# Editing a minibinder against Synaptotagmin-5

Our target was the SMP-LTD domain of Synaptotagmin-5 from Arabidopsis thaliana.

Target sequence: ERQKLTWLNHHLTKIWPYVDEAASELIKASVEPVLEQYRPAIVASLTFSKLTLGTVAPQFTGVSVIDGDKNGITLELDMQWDGNPNIVLGVKTLVGVSLPIQVKNIGFTGVFRLIFRPLVEDFPCFGAVSVSLREKKKLDFTLKVVGGDISAIPGLSEAIEETIRDAVEDSITWPVRKVIPII

Starting binder: GKKKLKKEVRKSLLKNAKYLAMKGKMAKVQAMDFAELIKQGKYDAAIVLLEDLIEQAEYAIERTDDEEDKRQGKKAIKELNKFIKKVKKLQ

The predicted pose of the binder on its target:
């Protein structure tokens, strides 16, 4: 088991700069509309002003094959990520003040479900992959206003944190899935 | 010929997806994803997206006691299956 996962983690680390670029665009497109949907009433807008995943790749800590769909393959990947992402939320208040809020100290542990279907005759033999978060064991982060103090606005930190957690739940948590074409 | 027919089916799918999103029958993000897949010719992925939406609707139907929600969910599933049939004609 440990030796098999070493190959996967080595390859993930090697391709990580390309994954970072592609995944950052995907995350912004998928999550930003949900952030606006859950935007707290005291905030006029809530968007990503910067989103990169950093240079530290996540680690696969377990792999399971789920049997049950004849027209595809389902994998569940246990992942741990203690990365160095650069994520800044642009928060505009109702009075027009803009606050850049950095999301820092991100720690994630969870299970991703990948469903590769349909099986097709063209290499690499899958039409698409559906990505979802099957289980979220840990999602830790802290919020810091760049050049200021977030406590200056009562309740803002808690409201933004709750908004982030709701957005993750609604954007990619099972049964919600993101479909990525392979062919 | 067949090329013109497939082009007309593709236009119809894009128009209908926008209409359904505007009426709240398909989430806006999902309709945009579907439209982009159709524009790129990624028909297998487009069908998977529609099947995933059907599964999500079935999941929601199981968890509601509201008969109107069940009726709307079943109606959405019927429309999604019509989309699947049309996409398969493009393949």
């Amino acid at each position: 088991e440990r030796q098999k996962l070493t190959w996967l983690n080595h390859h993930l680390t090697k391709i990580w700069p390309y994954v970072d670029e592609a995944a950052s665009e995907l995350i912004k497109a998928s999550v930003e509309p949900v952030l606006e949907q859950y935007r707290p009433a005291i905030v006029a807008s809530l968007t990503f002003s910067k989103l990169t995943l950093g240079t530290v790749a996540p680690q696969f800590t377990g792999v399971s094959v789920i049997d049950g769909d004849k027209n595809g393959i389902t994998l569940e990947l246990d992942m741990q990520w203690d990365g160095n992402p650069n994520i800044v939320l642009g928060v505009k208040t109702l009075v027009g003040v803009s606050l850049p809020i950095q999301v820092k100290n991100i720690g994630f542990t969870g299970v991703f479900r990948l469903i590769f279907r349909p099986l097709v005759e063209d290499f690499p033999c899958f039409g698409a992959v559906s990505v979802s978060l099957r289980e979220k064991k840990k999602l830790d982060f802290t919020l810091k206003v760049v050049g200021g103090d977030i406590s200056a606005i009562p309740g803002l930190s808690e409201a933004i944190e709750e908004t982030i957690r709701d957005a993750v739940e609604d954007s990619i948590t099972w049964p919600v899935r993101k479909v990525i074409p392979i062919i | 010929g067949k090329k013109k027919l497939k082009k007309e089916v593709r236009k119809s799918l894009l128009k209908n997806a926008k209409y359904l999103a505007m009426k709240g029958k398909m989430a806006k993000v999902q309709a945009m994803d579907f439209a982009e897949l159709i524009k790129q010719g990624k028909y297998d992925a487009a069908i998977v997206l529609l099947e995933d939406l059907i599964e999500q609707a079935e999941y929601a139907i199981e968890r509601t006691d509201d008969e109107e929600d069940k009726r709307q969910g079943k109606k959405a599933i019927k429309e999604l299956n019509k989309f699947i049939k049309k996409v398969k004609k493009l393949q």

Every structure and binding effect you will meet here was computed, not measured.

## 1. G1S+D52N+Q56N

Let's begin with G1S+D52N+Q56N. On the binder's third helix, D52 formed salt bridges with target R117 and R177, and Q56 rested on target P175. Binder G1 had no steady contact.

The binder bearing these edits was predicted to perform like the starting design, which remained the incumbent, our best so far. N52 hydrogen-bonded to both arginines, and N56 to target R177 and the P175 backbone, perhaps offsetting the lost charge pairing.

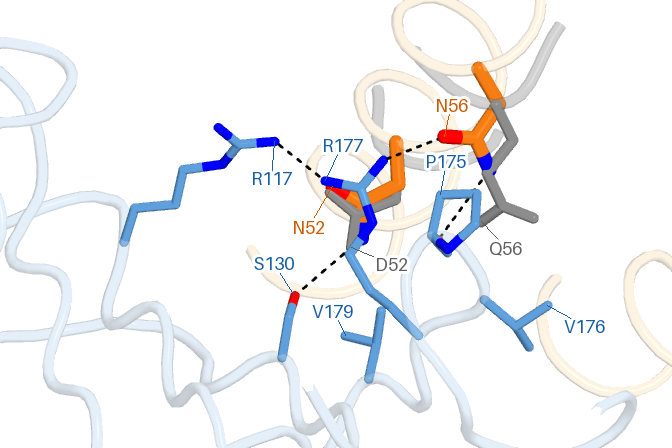
D52N+Q56N near target R117, S130, P175 and R177, with old side chains gray, new ones orange and target residues blue. Dashes in these pictures mark polar contacts in a single prediction; the description keeps to bonds found in a majority of the models.

## 2. A45V+L49F+E55D

Along the same helix, A45 touched target P181, L49 touched target V179, and E55 paired with both target arginines.

Against the target, this variant was predicted to perform far worse than the incumbent. No reliable pose emerged, so crowding by valine and phenylalanine, or aspartate's shorter reach, can only be guesses.

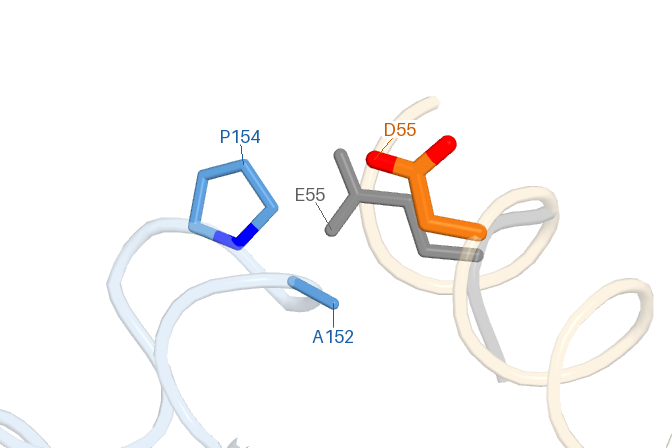
E55D near target A152 and P154, with the incumbent overlaid on the variant's pose.

## 3. K2A+L37F+E51Q

Binder L37, on helix 2, lay against target P181. Binder E51 grazed target R117, and K2 had no steady partner.

With these edits, the binder likely ranked above the incumbent in predicted binding, and all three were carried forward. F37 covered target V179 as well as P181. A broad ring plausibly suited this nonpolar stretch of strand, though the edit was never tested alone.

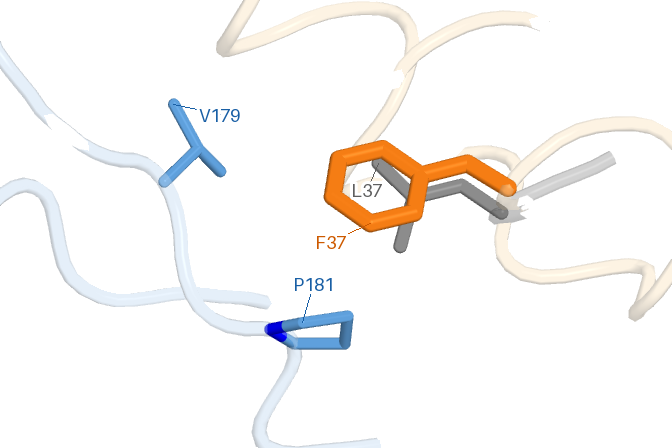
L37F beside target V179 and P181.

## 4. F37W+Q56I+Y59I

Next came a larger ring in place of F37, and isoleucines for binder Q56 and Y59, both neighbours of target P175.

The computed call: far worse. W37 kept the phenylalanine's partners and I56 stayed on the proline, but I59 only brushed target W174 and P175. Binder D52 also lost its backbone hydrogen bond with target R177. Beta-branched side chains may have fitted this helix poorly.

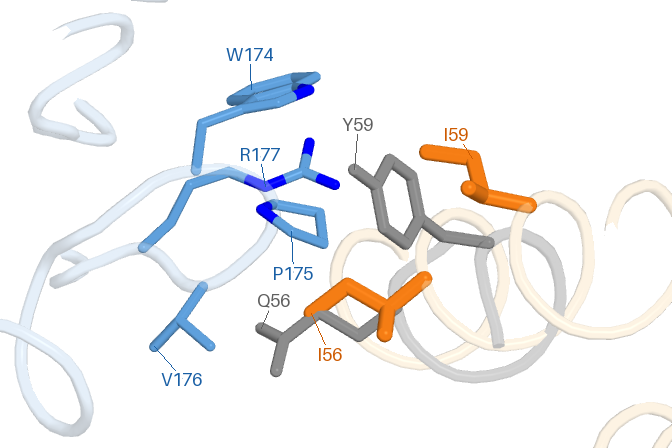
Q56I+Y59I beside target W174, P175, V176 and R177.

## 5. F37L+K42F+Q51E+D52N

Here binder positions 37 and 51 reverted, and D52 gave up the charge facing the target arginines. The binder's loop residue K42 had touched target P181 and I183.

Grafting these edits onto the incumbent left its predicted grip about the same, and they were dropped. L37 lost target V179, F42 kept both contacts, and N52 again made hydrogen bonds. E51 gained a salt bridge to target R117, possibly balancing the losses.

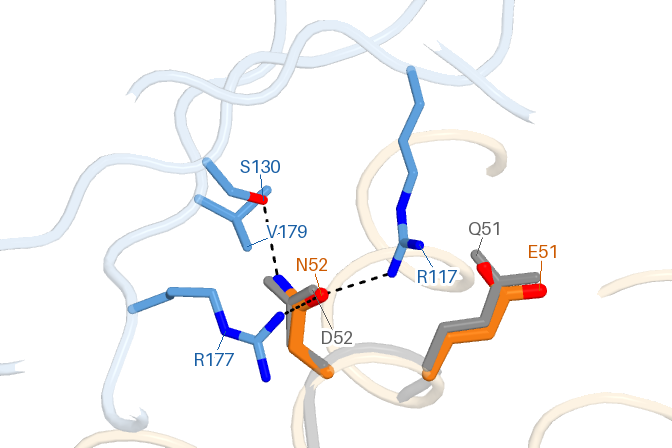
Q51E+D52N near target R117, S130, R177 and V179.

## 6. D52H+Q56V+Y59V

Besides pairing with the arginines, binder D52 hydrogen-bonded to target S130. Binder Q56 and Y59 shared target P175.

The binder bearing these replacements underperformed the incumbent by a wide predicted margin. Both valines reached target W174, but H52 kept neither the salt bridges nor the serine bond, and binder E55 lost target R117. The new packing probably could not repay that damaged polar network.

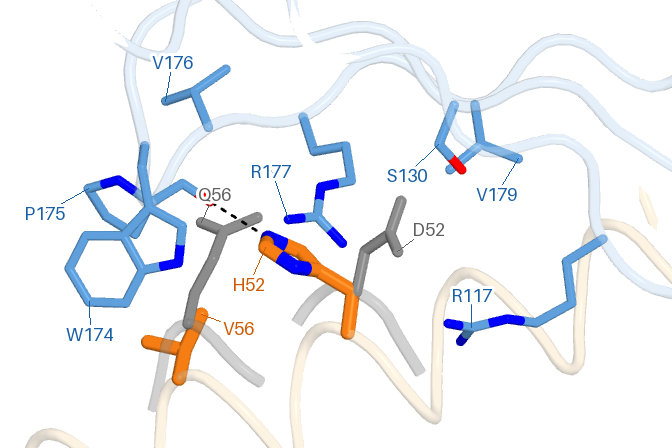
D52H+Q56V near target R117, S130, W174, P175 and R177.

## 7. F37L+Q51E+Q56N

Now take the same two reversions, facing target V179, P181 and R117, and add a shortening of binder Q56, beside target P175.

This variant was predicted to perform far worse than the incumbent. N56 made its hydrogen bonds and E51 its salt bridge, yet binder positions 29, 37, 42 and 48 each lost some packing. That may have mattered, but each edit had appeared in an earlier tie, so none was clearly to blame.

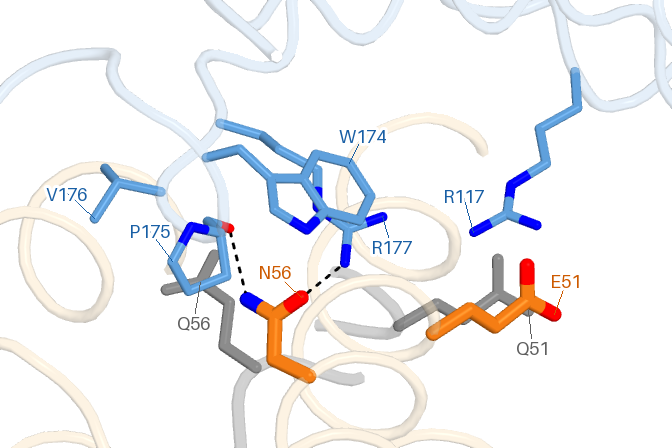
Q51E+Q56N near target R117, P175 and R177.

## 8. F37R+K42M+D44L+Q51D

Binder F37, K42 and D44 together covered a nonpolar patch of target P118, V179, P181 and I183. Binder Q51 skimmed target R117.

With these edits, the binder likely ranked far below the incumbent in predicted binding, and could not be placed with confidence. A charged arginine against valine and proline was one plausible cause among the four.

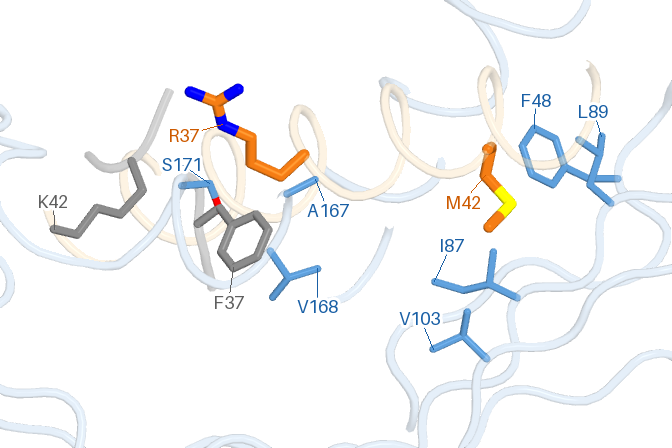
F37R+K42M near target F48, I87, L89 and V168, with the incumbent overlaid on the variant's pose.

## 9. V48K+D52H+Y59R

Back on helix 3, V48 nestled against target R117, A128 and V179, D52 held both target arginines, and Y59 leaned on target P175.

The predicted call: far worse. There was no trustworthy pose to inspect, but removing an acid and adding positive charges near two arginines could well have caused repulsion.

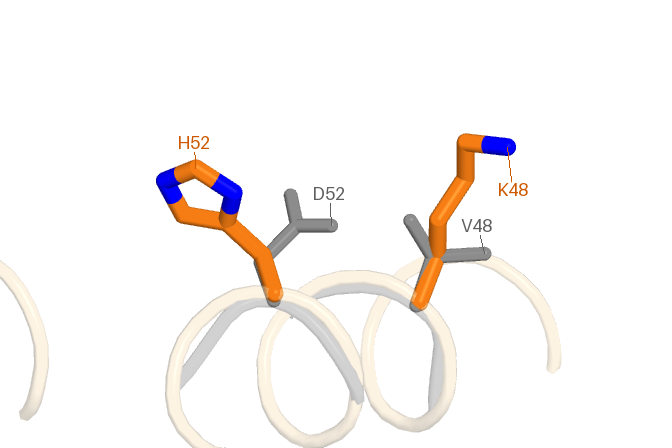
V48K+D52H, with the incumbent overlaid on the variant's pose.

## 10. L14I+K39R+Q40K+D44L

Of these four binder residues, only D44, on helix 3, had a steady partner: target P118.

Grafting the set onto the incumbent improved its predicted grip, and all four edits were kept. L44 spread over target P118, G127 and I183, while binder K42 let go of that isoleucine. Leucine probably suited this nonpolar patch better than aspartate. It was never isolated, though, and in variant 8 its companions may have overwhelmed any benefit.

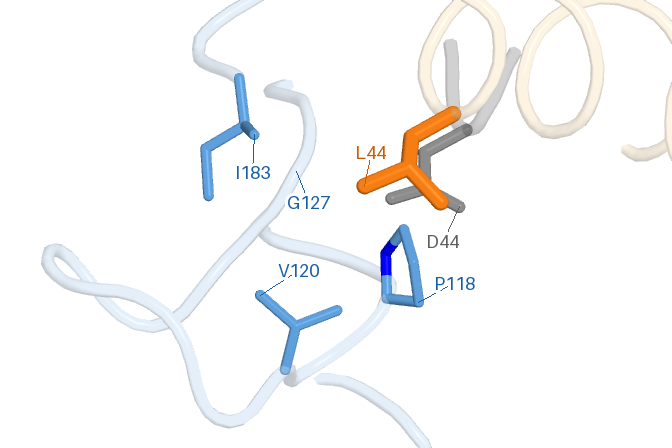
D44L among target P118, V120, G127 and I183.

## 11. L44N+D52N+Q56N

What about three asparagines? They replaced that new leucine, the arginine-pairing D52, and Q56, which now touched target P175 and V176.

The binder bearing them was predicted to perform like the incumbent, which stayed. N44 retained target P118 and G127 and hydrogen-bonded to the I183 backbone. N52 and N56 bonded as in variant 1, so hydrogen bonds may again have compensated for lost packing and charge.

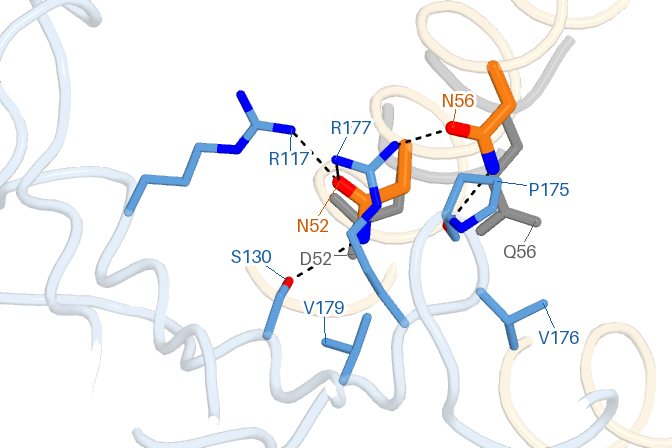
D52N+Q56N near target R117, S130, P175 and R177.

## 12. E8Q+R63H+Q72M

These positions lay on binder helices 1, 3 and 4, and none consistently touched the target.

This variant was predicted to perform worse than the incumbent. The new side chains found no partners either. Elsewhere, binder K42 regained target I183 and binder L49 lost target V179, but the contacts offered no clear explanation.

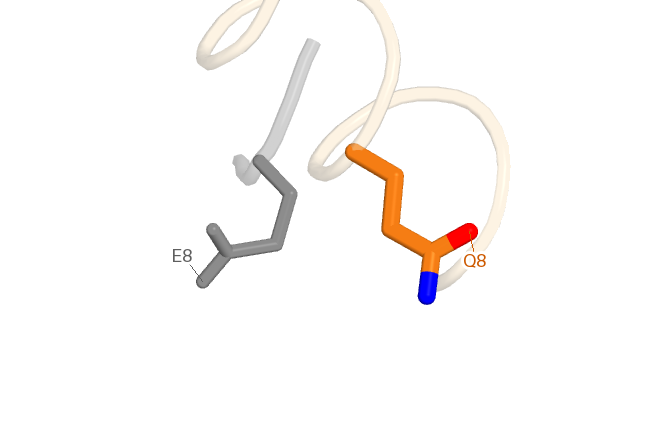
E8Q, with no target residue near enough to draw.

## 13. F37W+V48I+Q56L

Binder F37 and V48, both on target V179, each grew larger. Binder Q56, against target P175 and V176, became nonpolar.

With these edits, the binder likely ranked far below the incumbent in modelled binding. I48 added target P118, W37 added nothing, and L56 lost target V176. As in variant 4, binder D52 lost its backbone hydrogen bond with target R177, suggesting that tryptophan at 37 or a nonpolar 56 disturbed the fit.

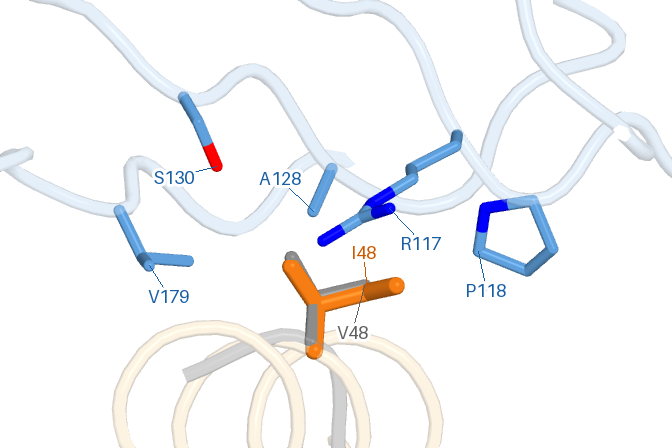
V48I among target R117, P118, A128, S130 and V179.

## 14. G1S+E8Q+Q30I

Binder G1 and E8 had no lasting contacts, and Q30, on helix 2, only grazed target V176.

The computed call: better, and all three edits joined the incumbent. None of the new residues steadily touched the target. However, binder K23 now met target D170, and binder K25 met target Q37 and Y38. Helix 2 may have settled differently, though the contacts did not reveal why.

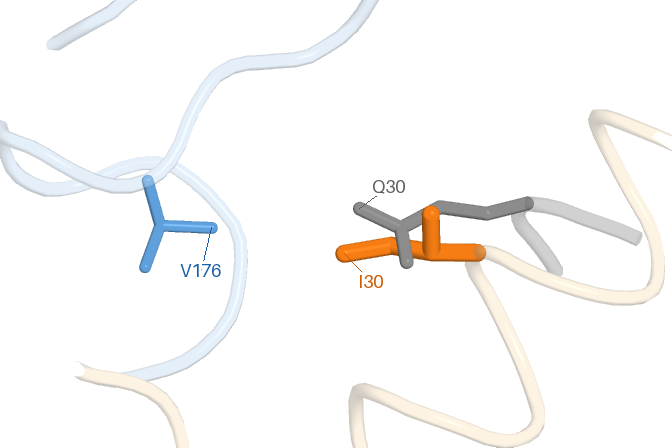
Q30I near target V176.

## 15. K23Y+M26F+D33E

Let's stay near helix 2. Binder K23 touched target D170, binder M26 lay among target V34, Y38, D170 and S171, and binder D33 paired with target K178.

Grafting on these edits greatly loosened the incumbent's predicted grip. E33 kept the salt bridge, but Y23 had no steady partner and F26 traded target S171 for Q37. Binder K25 and K28 lost packing against that glutamine. Perhaps a rigid ring fitted less well than flexible methionine.

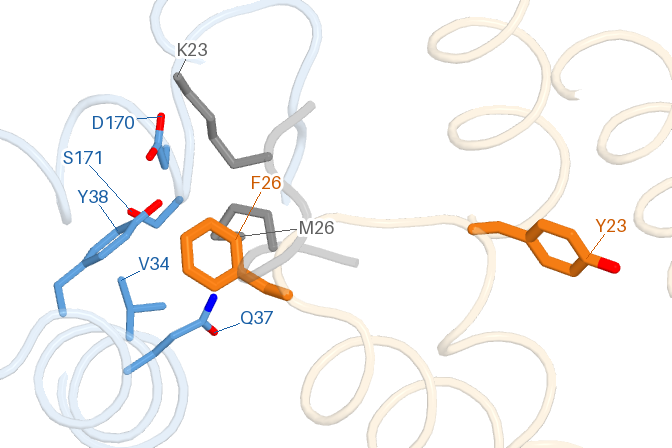
K23Y+M26F near target V34, Q37, Y38, D170 and S171.

## 16. D33Q+V48L+Y59R

Recall that binder D33 paired with target K178, binder V48 sat on target R117, A128 and V179, and binder Y59 touched target P175.

The binder bearing these edits was predicted to underperform the incumbent by far. Its pose shifted, with Q33 exchanging the salt bridge for hydrogen bonds to the target backbone and L48 also reaching target V129 and S130. R59 landed near target R113, so both repulsion and lost attraction may have contributed.

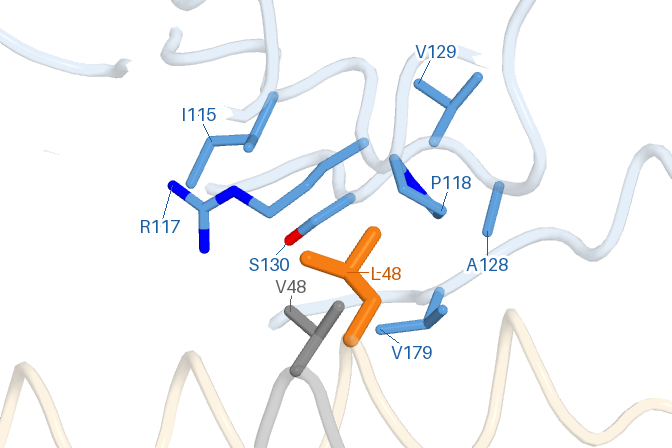
V48L among target R117, A128, V129, S130 and V179.

## What this target wants from a binder

The best design was variant 14, predicted to bind far better than the start. It combined K2A+L37F+E51Q, L14I+K39R+Q40K+D44L and G1S+E8Q+Q30I.

Final binder: SAKKLKKQVRKSLIKNAKYLAMKGKMAKVIAMDFAEFIRKGKYLAAIVLLQDLIEQAEYAIERTDDEEDKRQGKKAIKELNKFIKKVKKLQ

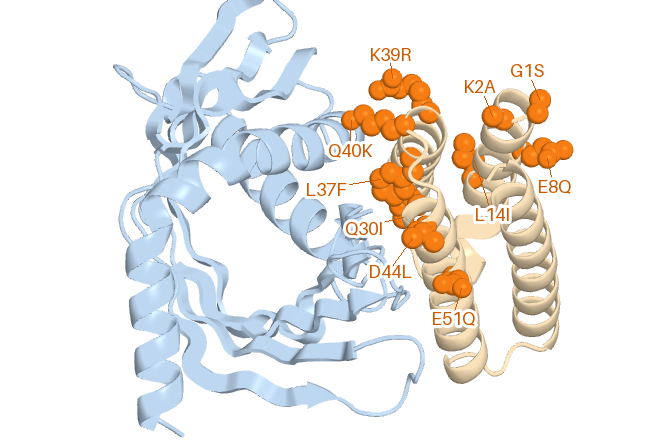
The final complex, with the target pale blue, the binder pale orange and side chains that differ from the start as orange spheres.

So what should you take away? The predictions favored nonpolar side chains over the target's strands and adjoining loops: binder F37 on target V179 and P181, binder L44 on target P118, G127 and I183, and compact binder A45 and V48 alongside.

They also favored complementary charges, with binder D52 and E55 facing target R117 and R177, and binder D33 facing target K178. Asparagine at 52 appeared in three ties, so hydrogen bonding may suffice there. Binder Q56 and Y59 covered target P175, while binder K25, M26 and V29 lay against the target's helices.

Because edits always came in groups, the warnings are inferences. The predictions disfavored sets with tryptophan or arginine at binder position 37, histidine at 52, a nonpolar residue at 56, any tested replacement for Y59, or extra bulk at 26, 45, 48 or 49.